# Fitting a minibinder to a charged surface on a dehydratase

This site on the dehydratase poses an awkward chemical problem. Acidic and basic side chains lie close together across helices, strands and loops, with aromatic rings scattered among them. A binder has to cover that surface while compensating for the water it strips from polar groups.

The target sequence: MSADKFRPREPYRTFEDLSLGERRKSRSRTVTQEEILEFARSFDPQWFHTDPESAKHSVFGQVVASGIHVLALWRQLDHEINWDIDFVCGVGWDELRLKRAIRAGDTIHVTSEIVSLEPSRSRADRGTARTRYAVVLEDGTEAVTFTSINLVYTRDGRQRMVGTAQ

The starting minibinder, 79 residues long: STLYDIILEEVARIVFRIDFDLDEDEAEEKAKEILRKIREEGLSVEDAVAEVLPELLESSKRNIARNMERFFEWVARRQ

Predicted complex (target, then binder):
């Protein structure tokens, strides 16, 4: 988002504002070799993620993005489409599947679908949303799939947090 | 940017995120038309969405309208 004086980066949707079956799709994003190497050298320095010449001899035949990097790209793209949800925090991921490696030059996008919405049994200030995600290639291949489990503030829970914060 | 440009950007994102068959330029054009109908023709958010995006599922149209209404309320609180 640009640095204009009025840029809505704060979330505005609480648990009550979410709909079961709600779908969103991110913009597309091309993954470059430069970013693959940069990320891996810092965070996952396996030779088939960091050295194009050596990676030619890997099972992938070329350098590929770290699975951790792909999940970071998921978060970047997901934030662009779901920044408006007032998350408390992430809880976990179910059924993570890494089905296809992401290569330099691949263009990806993210899809989300809310598959369950459950009020908290013990806390009135939040609910649990389960969202099915896919990292999708241009040809429609779902290269990565999982369900993200997140806590989301209720409207009253957000108001109480504002009242107790500085 | 103007307030209109900020509103247009978010409405286009709401349309784009729900209608996977549109690209960003098409989503922006739909968002412009939705906003025009609301401002110039006096339609409700729900009716403007239904007129501009008639081929979407009813749940998708409702979700777009709900997201727009929430965003307009959020903007109003910032003014």
């Amino acid at each position: 988002m640009s640095a204009d004086k009025f840029r809505p980066r704060e979330p505005y949707r609480t648990f009550e504002d979410l709909s079961l079956g709600e779908r969103r799709k991110s913009r597309s994003r091309t993954v470059t070799q430069e970013e693959i190497l940069e990320f891996a050298r810092s965070f996952d320095p396996q030779w088939f993620h960091t050295d194009p010449e050596s990676a030619k001899h890997s099972v992938f035949g070329q350098v590929v993005a770290s699975g951790i990097h792909v999940l970071a790209l998921w978060r970047q793209l997901d934030h662009e489409i779901n920044w408006d949800i007032d998350f408390v925090c992430g809880v976990g991921w179910d059924e993570l599947r890494l089905k296809r490696a992401i290569r330099a030059g691949d263009t990806i996008h993210v899809t989300s679908e809310i598959v369950s919405l459950e009020p908290s049994r013990s806390r009135a200030d939040r609910g649990t949303a389960r969202t099915r995600y896919a990292v999708v290639l241009e040809d429609g291949t779902e290269a990565v799939t999982f369900t993200s489990i997140n806590l989301v503030y209720t409207r009253d829970g957000r108001q109480r947090m504002v009242g107790t914060a500085q | 940017s103007t307030l209109y440009d900020i509103i247009l950007e978010e409405v286009a994102r709401i349309v784009f995120r729900i209608d996977f068959d549109l690209d960003e330029d098409e989503a922006e054009e739909k968002a412009k038309e939705i906003l025009r109908k609301i401002r110039e023709e006096g339609l409700s958010v729900e009716d403007a969405v239904a007129e501009v995006l008639p081929e979407l599922l009813e749940s998708s149209k409702r979700n777009i309208a709900r997201n727009m209404e929430r965003f307009f309320e959020w903007v109003a609180r910032r003014q």

All structures here were predicted, and every binding outcome was computed from them rather than measured. In each round, a script applied one or more swaps to the running best.

## The helical face and its adjoining loop

Round 1 tried E10D/R66Q/N67R/V75A. Binder E10 had hydrogen-bonded to target Y12 and rested against W83. Binder R66 had bonded to target S19 and the D17 backbone, N67 had bonded to target R13, and V75 had touched target F6. For predicted binding, the combination was harmful. The variant could not be placed reliably, and no single swap can be blamed.

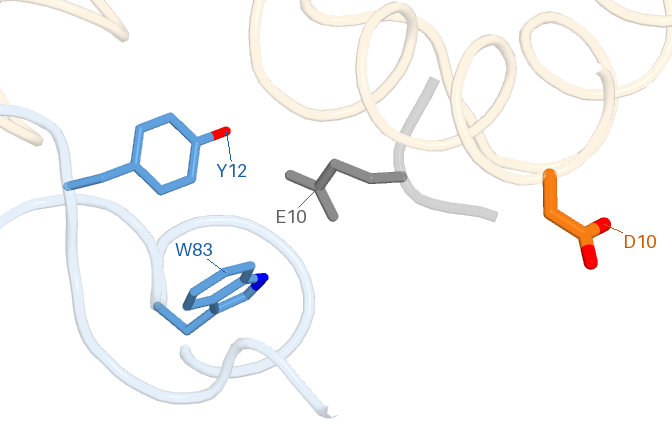
E10D overlaid on the earlier pose near target Y12 and W83, with the old side chain gray, the new one orange and target residues blue. These views use one predicted model apiece and draw its polar contacts as dashes; the discussion ignores those that don't recur across predictions.

Round 2 made V75M, changing the helix 4 valine that lay against target F6. The sequence containing it was predicted to bind more loosely. Methionine's longer chain may have fitted poorly, but there was no dependable pose in which to check.

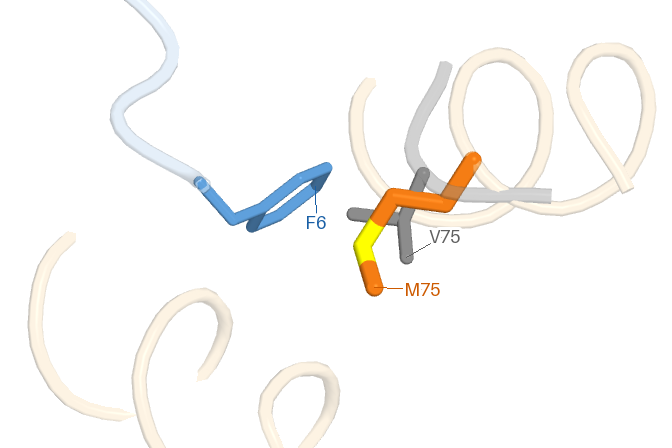
V75M overlaid on the earlier pose beside target F6.

Round 3 introduced I14T in helix 1, where the isoleucine had only grazed target Y12. The swap weakened modelled binding and left the docking uncertain. So marginal a contact does not explain the loss.

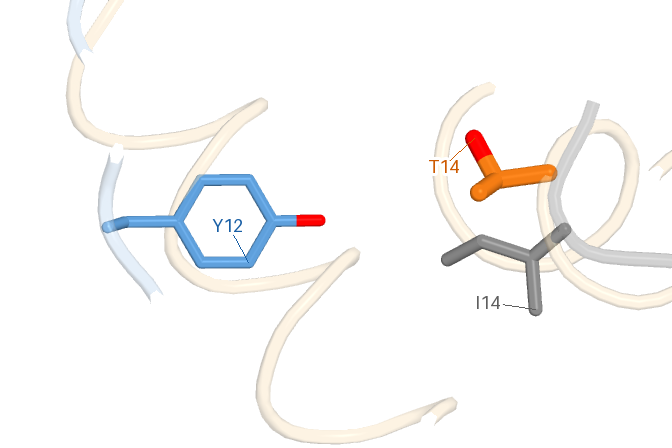
I14T overlaid on the earlier pose near target Y12.

Round 4 combined I18Q/F20I/R66Q/F71V. Binder I18 had no consistent partner, while F20, in the loop after helix 1, had lain across target R23, R24 and K25. Binder R66 had bonded to target D17 and S19, and F71 had covered target P8 and Y12. The set was harmful to computed binding, and no clear pose emerged. Losing aromatic surface is a plausible cause, though it was not isolated.

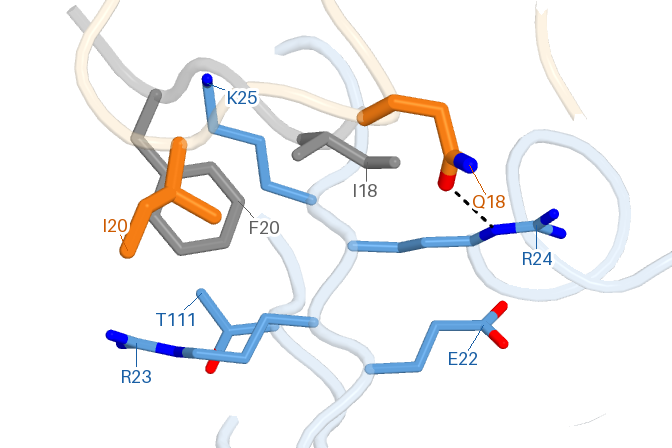
F20I and I18Q with target E22, R23, R24, K25 and T111.

Round 5, still on the starting design, tried S1E/I6V/N63S/R70V. Binder S1 and N63 had brushed target D4 and E22 respectively, and I6 had touched target F6 and P8. Binder R70 had leaned on target Y12 and formed a salt bridge with D17, close to the target's positive R155. This sequence was predicted to bind more tightly and became the running best.

The new V70 sat against target Y12, R13 and D17, and binder N67 gained a hydrogen bond to target R24. The other swapped residues made little contact. Relief of repulsion from target R155 may have outweighed the lost salt bridge, but the credit belongs to the set.

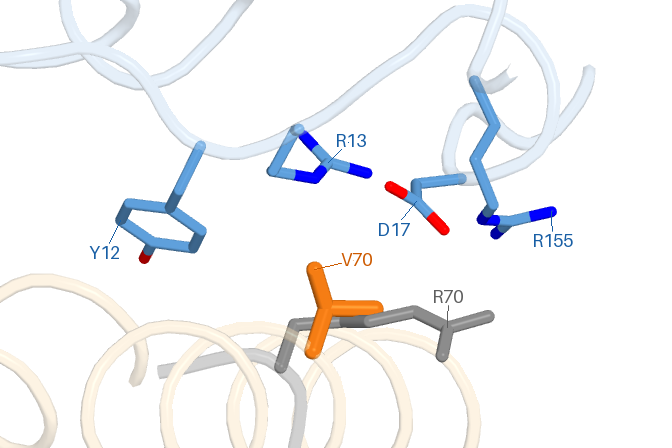
R70V among target Y12, R13, D17 and R155.

## The target strand and its neighbors

Round 6 made F20W, replacing the ring that lay on target R23, R24 and K25. The swap greatly improved predicted binding and was carried forward. Tryptophan kept those partners and also reached target T111, while binder E1 gained a salt bridge to target R7. Arginine and lysine offer long hydrocarbon stems and charges that interact well with aromatic faces, so the broader indole probably covered this patch better.

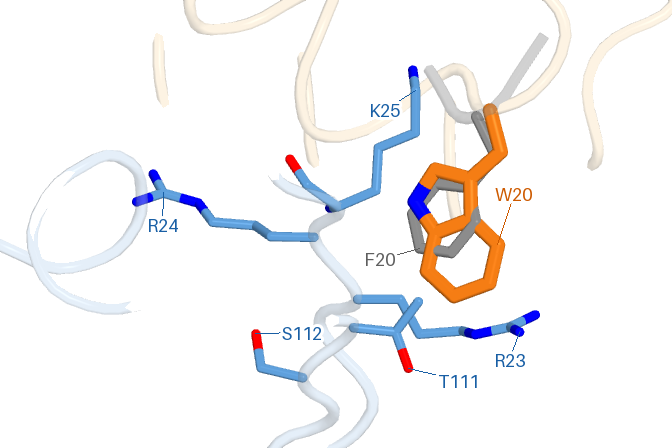
F20W with target R23, R24, K25, T111 and S112.

Round 7 tested N67E in helix 4, where the asparagine now hydrogen-bonded to target E22 and R24. For modelled binding, it was very harmful. The glutamate formed salt bridges with target R13 and R24, but also approached the target's acidic E22 and D84. An amide can both donate and accept hydrogen bonds, whereas a carboxylate only accepts, so repulsion and the cost of shedding water likely exceeded the gain.

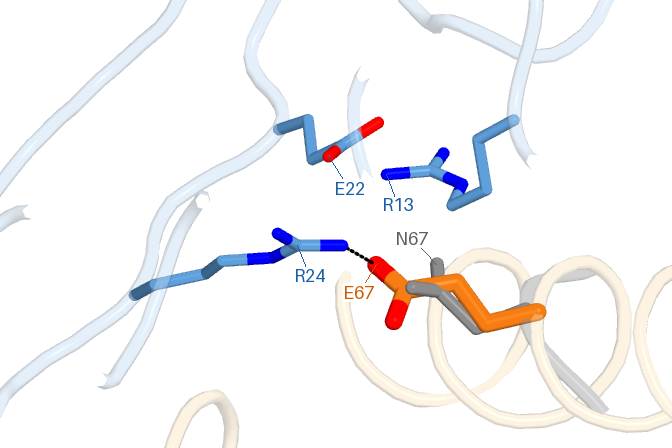
N67E among target R13, E22 and R24.

Round 8 brought in E1Y/L3Y/I14W/N67Y. Binder E1 had paired with target R7, L3 had touched target F6, I14 had skimmed target Y12, and N67 had linked target E22 and R24. The variant was predicted to bind far more loosely, with no trustworthy placement. The added rings may have crowded the interface, but their effects cannot be separated.

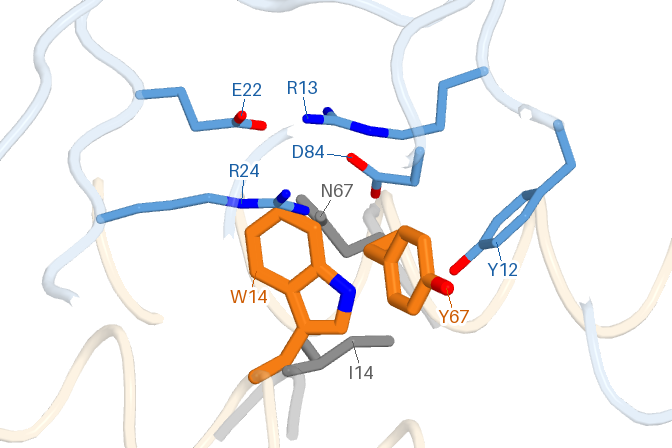
N67Y and I14W overlaid on the earlier pose with target Y12, R13, E22, R24 and D84.

Round 9 made R17Y in helix 1. The arginine had rested on target I81 and the like-charged R24, and bonded to the target backbone at K25 and E80. The swap improved computed binding and joined the running best. Tyrosine kept the backbone pairing with target K25, nestled against R24, E80 and I81, and hydrogen-bonded to R27. A neutral ring with a polar tip probably suited these basic neighbors better than another positive charge.

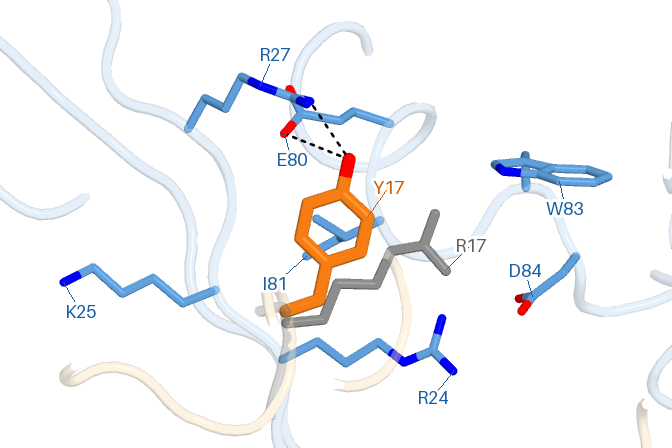
R17Y with target R24, K25, R27, E80 and I81.

## Around target F6 and Y12

Round 10 combined E9Q/I18A/W74V/V75H. Binder E9 had formed a salt bridge with target R7, and I18 had grazed target R23 and R24. Binder W74 had spanned target F6, R7, P8 and Y12, with V75 also touching F6. The combination was harmful to predicted binding. Valine 74 reached only target Y12, histidine 75 had no stable partner, and glutamine 9 turned to target K5 and R9. Losing the tryptophan's coverage is a likely contributor, although it was never tested alone.

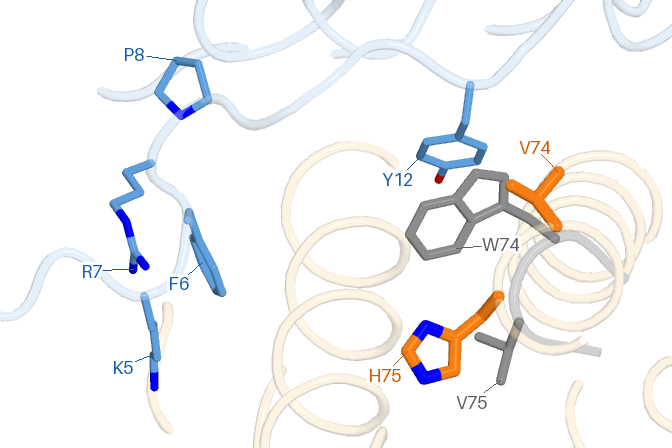
W74V and V75H with target K5, F6, R7, P8 and Y12.

Round 11 tried E10D by itself. The glutamate had lain against target P8 and Y12 and hydrogen-bonded to the latter. The resulting sequence was modelled as binding more loosely. Aspartate kept the hydrogen bond but lost the packing. Since the charge was unchanged, glutamate's extra methylene seems to have mattered.

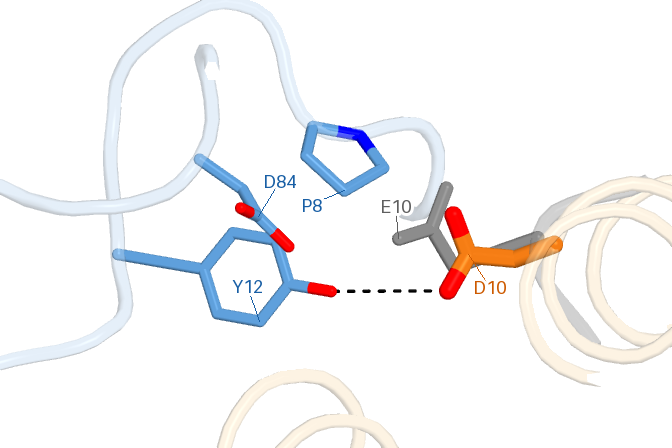
E10D with target P8, Y12 and D84.

Round 12 made E9L/R66A/V70A/Q79R. Binder E9 and R66 had paired with target R7 and D17 respectively, V70 had touched target Y12 and D17, and Q79 had touched target F6. Together the swaps weakened predicted binding. Both salt bridges disappeared and alanine 70 fell short of target Y12, while arginine 79 stayed on target F6. Contacts gained elsewhere apparently did not make up the difference.

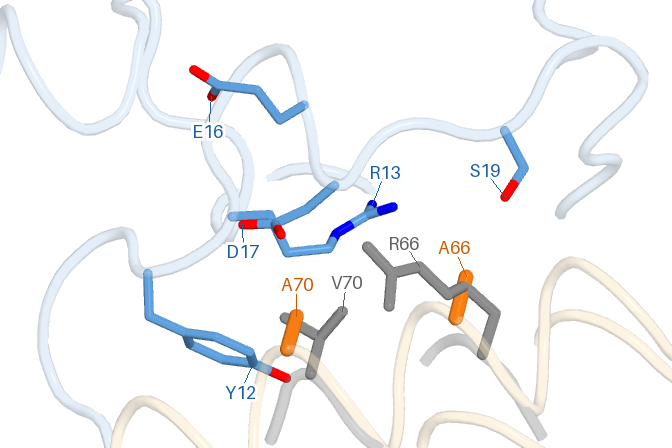
V70A and R66A with target Y12, R13, E16, D17 and S19.

## The rim and the binder loop

Round 13 tested I18E, where the isoleucine had lightly touched target R23 and R24. For computed binding, it was essentially inconsequential and was not kept. The glutamate gained packing and hydrogen bonds with target R23, but binder E10 lost its packing on target P8 and Y12. Such gains and losses may have cancelled.

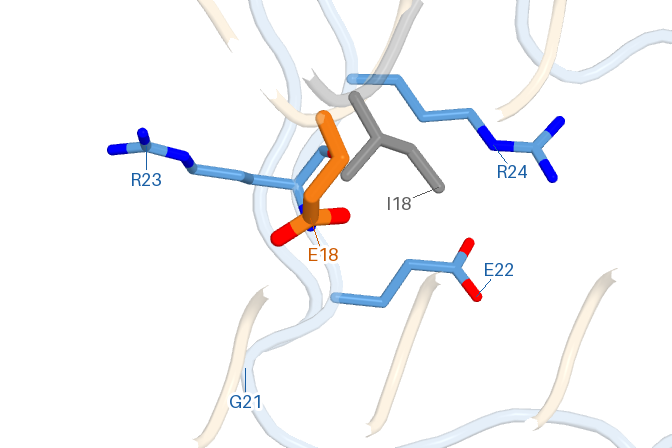
I18E beside target G21, E22, R23 and R24.

Round 14 made Q79Y at the binder's C-terminus, which had rested on target F6. This sequence was predicted to bind about as tightly, so the running best stood. Tyrosine added contact with target M1, but a meeting between chain ends, which are often mobile, may be worth little.

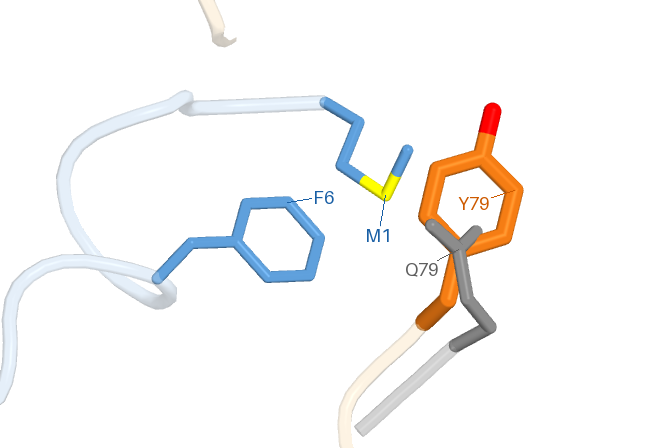
Q79Y with target M1 and F6.

Round 15 tried L3Q, changing another neighbor of target F6. It had no appreciable effect on modelled binding, and the leucine stayed. Glutamine still lay against the ring, suggesting that this position did not strictly need a hydrophobic residue.

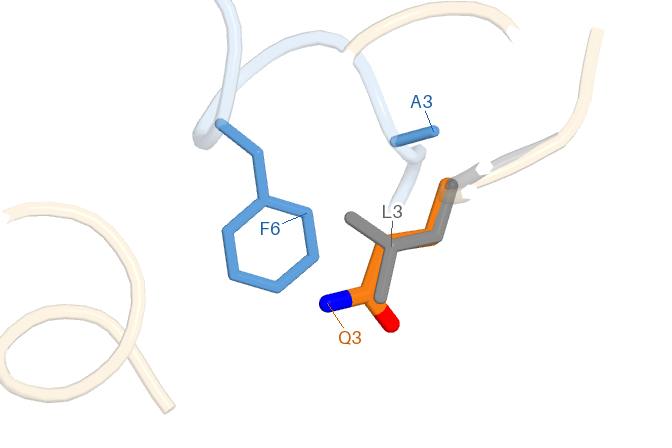
L3Q with target A3 and F6.

Round 16 combined V6E/W20D/V75W/R77W. Binder V6 had touched target A3, F6 and R7, and W20 had covered target R23 to K25 and T111. Binder V75 had met target F6, and R77 had sat near target R155. For predicted binding, the set was very harmful. The binder shifted, leaving its positions 6, 75 and 77 without lasting contacts. Aspartate 20 formed a salt bridge with target R23 but lost most of the indole's coverage, probably a poor trade, though the other swaps may share the blame.

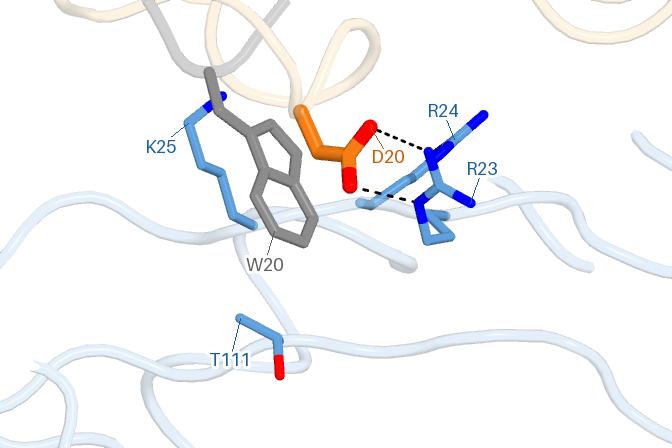
W20D with target R23, R24, K25 and T111.

## The interface as a whole

The best design carried S1E/I6V/R17Y/F20W/N63S/R70V and was predicted to bind far better than the start, with a confidently modelled interface.

Its sequence: ETLYDVILEEVARIVFYIDWDLDEDEAEEKAKEILRKIREEGLSVEDAVAEVLPELLESSKRSIARNMEVFFEWVARRQ

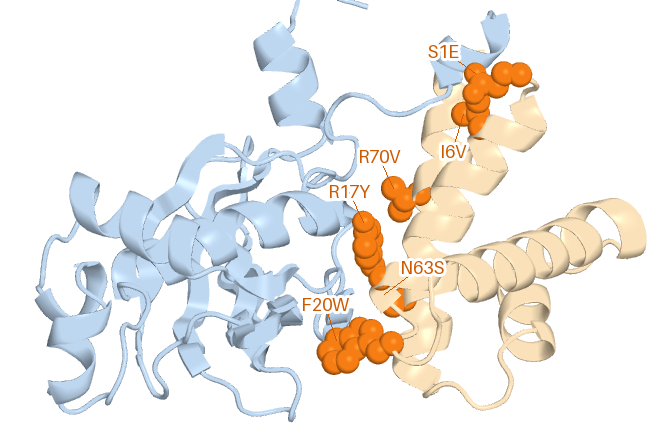
The whole final complex, with the target pale blue, the binder pale orange and side chains that differ from the start as orange spheres.

Along the target's basic R23 to R27 stretch, the predictions favor neutral aromatics: tryptophan at binder position 20 and tyrosine at 17, each supported by a single swap. Where the target's R13, E22 and R24 meet, they favor a neutral hydrogen-bonding asparagine at binder 67.

Around target F6, P8 and Y12, they favor glutamate's reach at binder 10, isoleucine over threonine at 14, and valine over methionine at 75. Grouped swaps give weaker support for the binder's hydrophobic V70, F71 and W74, and for its salt-bridging E9 and R66. Binder positions 3, 18 and 79 tolerated the single swaps tried.

The predictions argue against trimming side chains that cover the target's rings, adding several bulky residues at once, and introducing a charge for a salt bridge when like charges lie just beside its partner.